The target is the ribosomal silencing factor RsfS from Hydrogenibacillus.

Target sequence: MAQAVAEALLNKKGEDVRILSLRGLSLIADYFVLASGTSRPHVQALYEAAVDVFLERGIRPRIEGAEHRRWVLVDGGSVIVHVFHEEERSYYGLERLWSDAPEVPLPSPAPAP

Starting minibinder: SIEKFKKRLKQLKKYAEQVIEDVKAKEEGGDMDPVDYLLLKFLLRVLKTAIRRAREILEDNDDDEEIEELKEELEDLKEDIEDLIEKYEANH

The predicted pose of the binder on its target:
Amino acid sequence: MAQAVAEALLNKKGEDVRILSLRGLSLIADYFVLASGTSRPHVQALYEAAVDVFLERGIRPRIEGAEHRRWVLVDGGSVIVHVFHEEERSYYGLERLWSDAPEVPLPSPAPAP
Amino acid sequence: SIEKFKKRLKQLKKYAEQVIEDVKAKEEGGDMDPVDYLLLKFLLRVLKTAIRRAREILEDNDDDEEIEELKEELEDLKEDIEDLIEKYEANH
Repeated sequence: MAQAVAEALLNKKGEDVRILSLRGLSLIADYFVLASGTSRPHVQALYEAAVDVFLERGIRPRIEGAEHRRWVLVDGGSVIVHVFHEEERSYYGLERLWSDAPEVPLPSPAPAP
Repeated sequence: SIEKFKKRLKQLKKYAEQVIEDVKAKEEGGDMDPVDYLLLKFLLRVLKTAIRRAREILEDNDDDEEIEELKEELEDLKEDIEDLIEKYEANH
């Protein structure tokens, strides 16, 4: 799941895509997938791509922040996706809070048609 | 391990204290924005999960005073966050 989401974000040109493993650190989720968009429409395209990955796998995620598109949280249960506008990502300190979380290697993006 | 969990709770405590201080300053200045609200709601979920885990560990280690103290401190921070969330919802 987490790598499939990350692949979709990379295919939509997501910036600074990361997968963090929270296994053994927190019960809130097994993984975080983080990405930045360069504009509000780009943030929207990114989080919608993540939603589509969840839906393809029979999961209906909860979505928060879609109205402002500055930080959109897509909660699929075991995987939580964070899509930030690039100018605001460091402000929230999420990566600092989880700085000791192991990083999962990113998948290769799907070839362009 | 229990020691790694204690370190995690201390990190979470420091993070939550900073968020509460920053958002309180914005609230006193007349404006929390929708992203502050999302941050508070997300942090509330993180705190609730950590408190639940601490309670579970204390069932097997009921004499661990450091975990009990950390759990109580996180519960106080949770209440502060709940108060800020309530203020936002009352004004929006």

All the structures and binding effects here are computed predictions, not measurements, and they may be mistaken.

## Design 1

We begin in the binder's second helix with Leu38 to Gln, which is predicted to boost binding. Leucine rests against the target's Glu64 and Trp71. Glutamine keeps that contact and adds hydrogen bonds to the target's His68 and the backbone of Trp71. These probably outweigh losses elsewhere, including the salt bridge from binder Lys41 to target Glu64. This becomes the parent sequence, the one we build on and compare against.

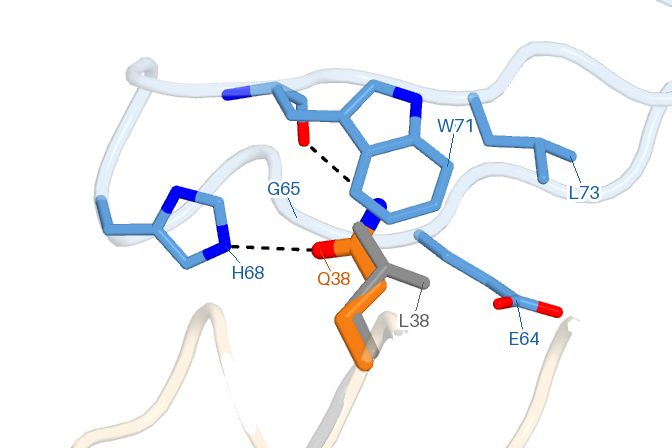
Leu38 to Gln, with the old side chain gray, the new one orange, and target residues including Glu64, His68 and Trp71 blue. Each close-up shows one of several predicted models, with close polar atoms joined by dashes; some don't hold up in repeat predictions, and the text doesn't count them.

## Design 2

Next come Val35 to Thr and Thr49 to Ser, both in the second helix. Together they are predicted to boost binding. Threonine 35, like valine, sits against the target's His68, Arg70 and Tyr92, while the smaller Ser49 only grazes target Leu27 and its neighbors. The contacts don't explain the gain, and we can't credit either replacement alone. Both join the parent sequence.

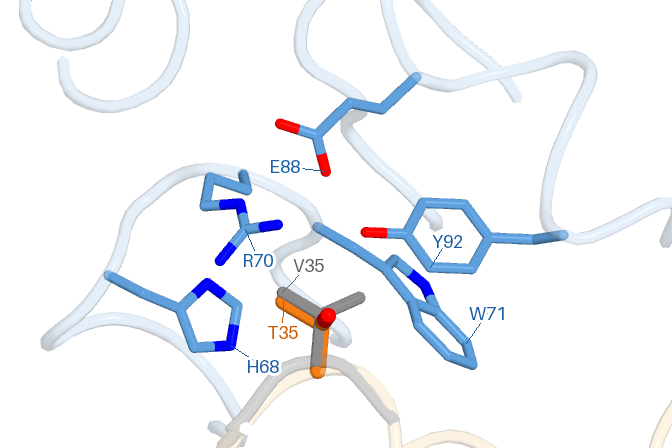
Val35 to Thr, near the target's His68, Arg70 and Tyr92.

## Design 3

Leu39 to Phe, also in the second helix, is predicted to diminish binding sharply. The ring keeps leucine's contact with target Trp71 and reaches target Tyr92, which also gains a hydrogen bond from binder Asp36. But binder Thr35 loses touch with target Arg70, so the extra bulk may be disturbing the neighboring fit. We keep leucine.

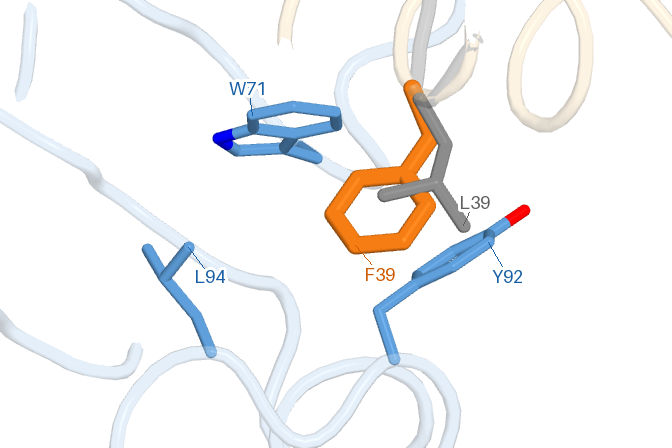
Leu39 to Phe, beside the target's Trp71 and Tyr92.

## Design 4

Now we pair Tyr15 to Phe, in the first helix, with Gln38 to Arg. Predicted binding is greatly diminished. Without a hydroxyl, Phe15 cannot hydrogen bond to the backbone of target Tyr92. Arg38 holds on to target Trp71 but gives up Glu64 and His68. Nearby, binder Asp33 loses its salt bridge to target Arg70, and binder Thr35 parts from target His68 and Arg70. Perhaps a long, positive side chain fits poorly there. Neither replacement is kept.

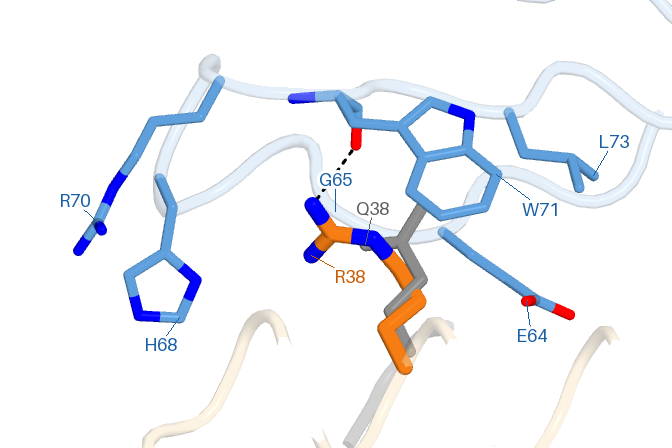
Gln38 to Arg, among the target's Glu64, His68, Arg70 and Trp71.

## Design 5

This design combines Gln11 to Ile and Tyr15 to Phe in the first helix with Leu39 to Phe, and it is predicted to diminish binding severely. Position 11 loses its hydrogen bond to target Ser99, and position 15 its bond to the backbone of target Tyr92. Phe39 again reaches that tyrosine, while binder Thr35 leaves target His68 and Arg70. Given design 3, Phe39 could be enough to explain the drop. The parent sequence stands.

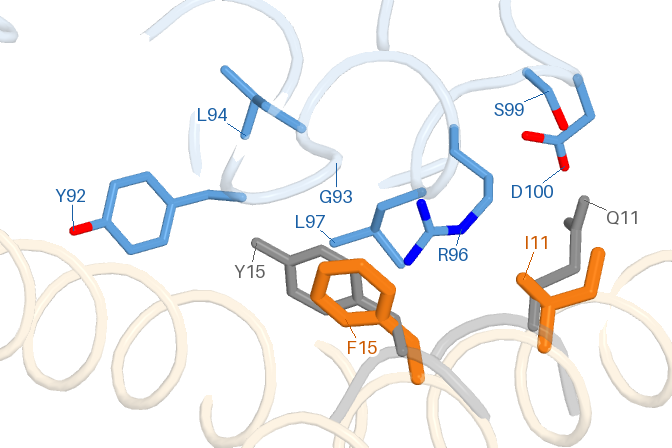
Tyr15 to Phe and Gln11 to Ile, near the target's Tyr92, Leu97 and Ser99.

## Design 6

With Gln11 to Ile alone, predicted binding is essentially unchanged. Isoleucine trades the hydrogen bond to target Ser99 for contact with target Leu97 and Asp100, while binder Leu12 and Phe42 lose touch with target Leu97 and Trp98, respectively. The exchange seems roughly even, and glutamine stays.

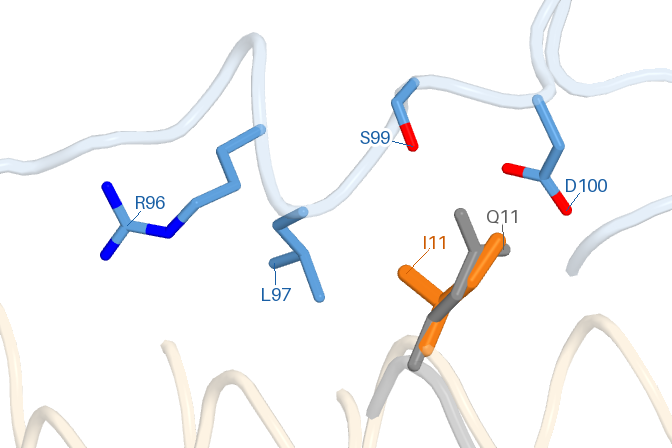
Gln11 to Ile, beside the target's Leu97, Ser99 and Asp100.

## Design 7

Here we have Leu12 to Ser in the first helix, plus Lys41 to Arg and Arg53 to Met in the second. The combination is predicted to boost binding. Ser12 gives up most of leucine's contact with target Leu97, but the other two positions, previously without lasting contacts, now engage. Arg41 forms a salt bridge with target Glu64, and Met53 lies along the target's Leu25, Ser26 and Leu27. Binder Arg8 also gains a hydrogen bond to the backbone of target Leu25.

Arginine's reach and methionine's greasy side chain both plausibly help, though neither is tested alone. All three replacements enter the parent sequence.

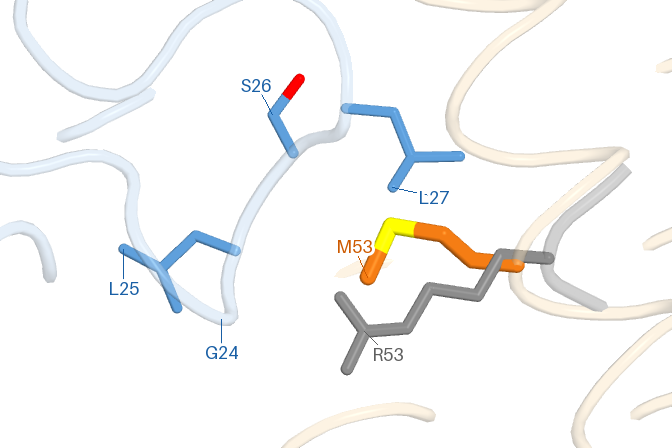
Arg53 to Met, along the target's Leu25, Ser26 and Leu27.

## Design 8

Tyr15 to His, Thr35 to Ala and Arg52 to Pro together are predicted to diminish binding. Histidine preserves tyrosine's contacts. Alanine keeps target Tyr92 but loses His68 and Arg70. Pro52 abandons arginine's contact with target Leu27, and proline may also distort the second helix. Binder Arg8 and Gln11 lose hydrogen bonds to the target's backbone too. We can't separate these effects, and we keep the parent sequence.

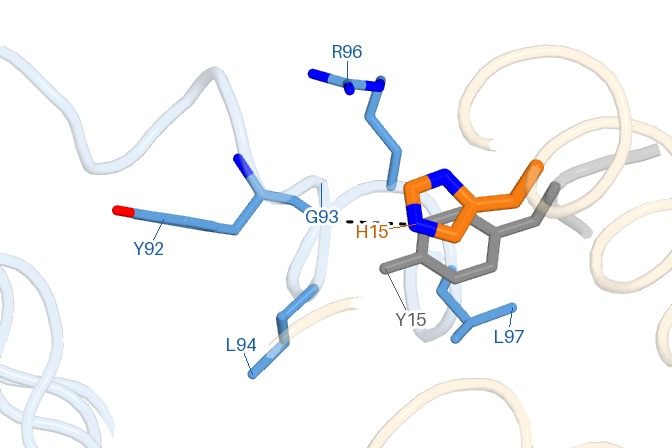
Tyr15 to His, near the target's Tyr92, Gly93 and Leu97.

## Design 9

Now take Lys26 to Trp in the first helix, with Pro34 to Val and Gln38 to Val in the second. The prediction is greatly diminished binding. Trp26 loses lysine's hydrogen bond to target Tyr91, while Val34 makes firmer contact with target His68 than proline does. Val38 touches only target Trp71 and has no polar group to make glutamine's hydrogen bonds. That is a likely contributor, although it isn't isolated. None of these is carried forward.

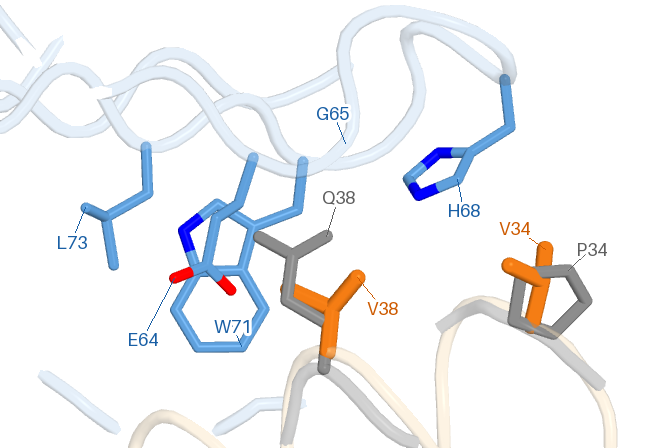
Gln38 to Val and Pro34 to Val, near the target's Glu64, His68 and Trp71.

## Design 10

Leu39 to Phe, now on the current parent sequence, is predicted to diminish binding steeply. Leucine already touches both Trp71 and Tyr92 of the target, so the ring gains no new partner. Meanwhile binder Thr35 loses target His68, and binder Ser49 loses target Leu27. Again the site appears too tight for phenylalanine, and leucine stays.

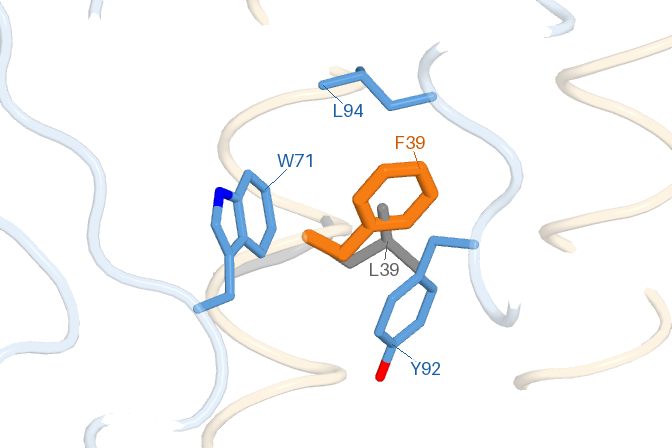
Leu39 to Phe, with the target's Trp71, Tyr92 and Leu94.

## Design 11

In the middle of the second helix, Phe42 to Ile and Arg45 to Lys are predicted to diminish binding dramatically. Phenylalanine nestles among the target's Phe32, Trp71, His82, Leu94 and Trp98, whereas isoleucine merely brushes part of this pocket. Lys45 retains arginine's contact with target Ile28 and its salt bridge to target Asp75. So the underfilled pocket is the likelier cause. We keep both original residues.

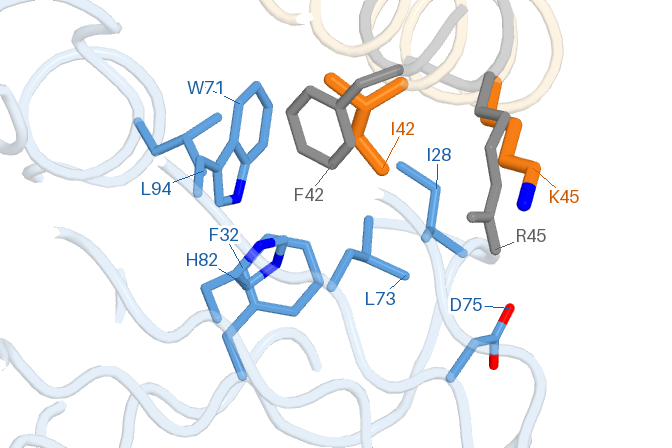
Phe42 to Ile and Arg45 to Lys, among the target's Ile28, Phe32, Trp71, Asp75, His82 and Leu94.

## Design 12

Staying in that helix, we try Arg41 to Pro, Phe42 to Met and Val46 to Thr. Predicted binding is heavily diminished. Proline removes the salt bridge to target Glu64 and may bend the helix. Methionine reaches only the target's Trp71 and Leu73, and the more polar Thr46 keeps target Ile28 but loses Leu97 and Trp98. Any of these could matter, and the parent sequence stands.

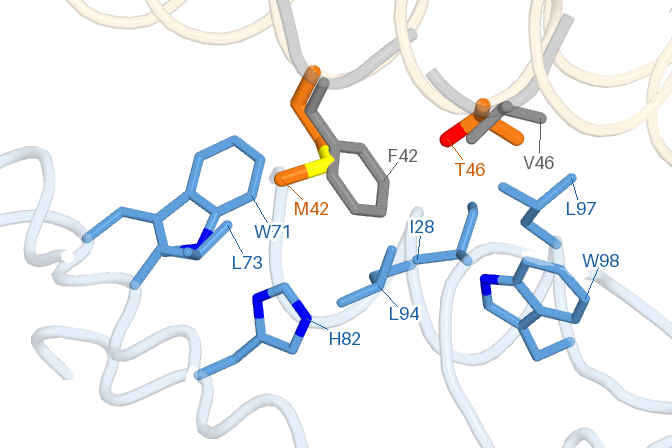
Phe42 to Met and Val46 to Thr, near the target's Ile28, Trp71, Leu73, Leu97 and Trp98.

## Design 13

Tyr15 to Phe by itself leaves predicted binding about the same. The hydrogen bond to the backbone of target Tyr92 disappears, but the ring still lies against target Gly93 and Leu97. The hydroxyl therefore seems dispensable, which points toward Arg38 as the problem in design 4, albeit on an earlier parent sequence. Tyrosine stays.

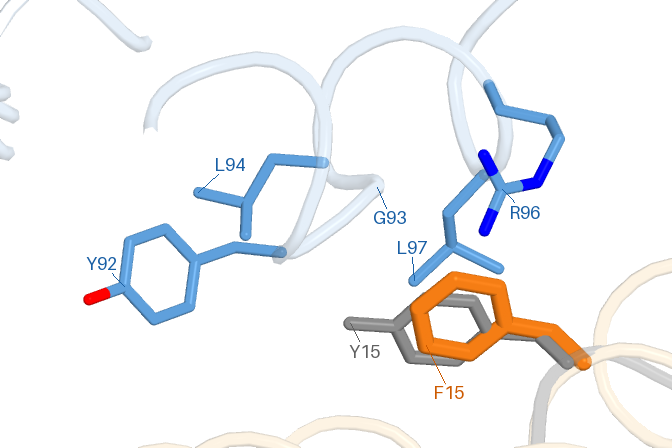
Tyr15 to Phe, beside the target's Tyr92, Gly93 and Leu97.

## Design 14

Asp31 to Glu, in the loop between the binder's first two helices, makes no real difference to predicted binding. Neither side chain has a lasting contact with the target, and the charge is the same. We keep aspartate.

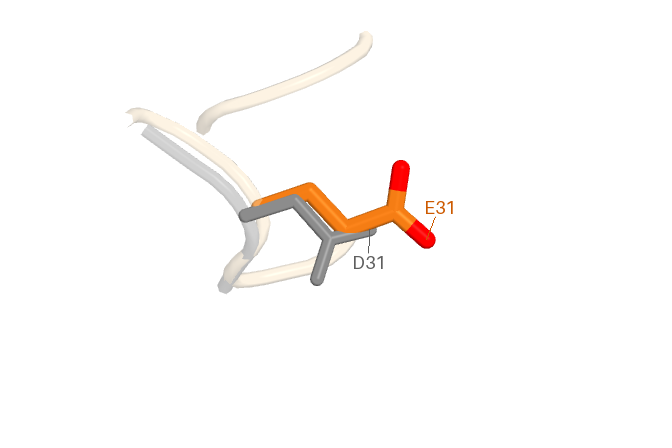
Asp31 to Glu, with no target residue close enough to be drawn.

## Design 15

When Tyr15 to Phe is paired with Pro34 to Ala, predicted binding holds roughly level. Phe15 again loses its hydrogen bond but keeps target Gly93 and Leu97, this time touching Arg96 as well. Alanine, like proline, only skims target His68, so position 34 probably contributes little. The parent sequence is retained.

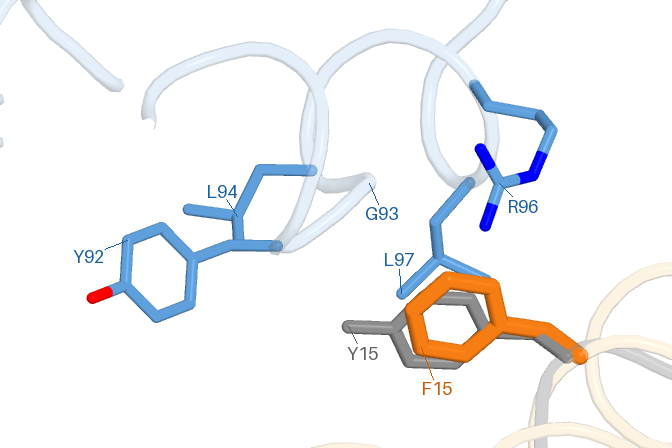
Tyr15 to Phe, near the target's Gly93, Arg96 and Leu97.

## Design 16

Lys26 to Ser with Arg52 to Ala is predicted to leave binding much as it is. Serine drops the hydrogen bond to target Tyr91, though binder Asp36 picks one up, perhaps compensating. Alanine keeps only a trace of arginine's contact with target Leu27. Neither long side chain looks essential, which suggests that design 8 suffers from more than losing Arg52. Neither replacement is adopted.

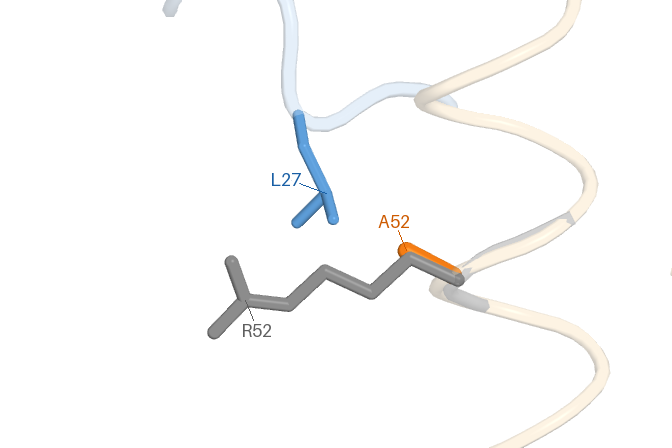
Arg52 to Ala, beside the target's Leu27.

## What the target wants

The best overall is design 7, which carries Leu12 to Ser, Val35 to Thr, Leu38 to Gln, Lys41 to Arg, Thr49 to Ser and Arg53 to Met. Its modelled interface is confident, and it is predicted to bind far better than the starting minibinder.

Final sequence: SIEKFKKRLKQSKKYAEQVIEDVKAKEEGGDMDPTDYQLLRFLLRVLKSAIRMAREILEDNDDDEEIEELKEELEDLKEDIEDLIEKYEANH

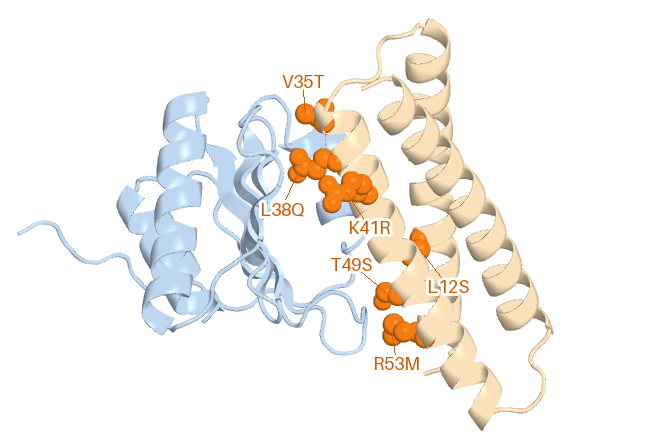
The final complex, with the target pale blue, the binder pale orange, and side chains that differ from the start as orange spheres.

The predictions favor a hydrophobic center on the binder's second helix: a large aromatic at 42 for the pocket around target Trp71 and Trp98, leucine at 39, and valine at 46. Around it, they favor glutamine at 38 for hydrogen bonds to target His68 and Trp71, and threonine at 35 against target His68 and Arg70. The best design also pairs binder Asp33, Arg41 and Arg45 with target Arg70, Glu64 and Asp75, and sets binder Ser49 and Met53 against the target's loop around Leu27.

On the first helix, binder Arg8 bridges to target Asp100, and a ring at 15, with or without its hydroxyl, covers target Gly93 and Leu97. Binder positions 11, 26, 31, 34 and 52 tolerate at least some replacements.

The clearest thing to avoid is phenylalanine at 39. On the evidence of combined replacements, the predictions also disfavor arginine or valine at 38, smaller nonaromatic side chains at 42, and proline within the body of the second helix.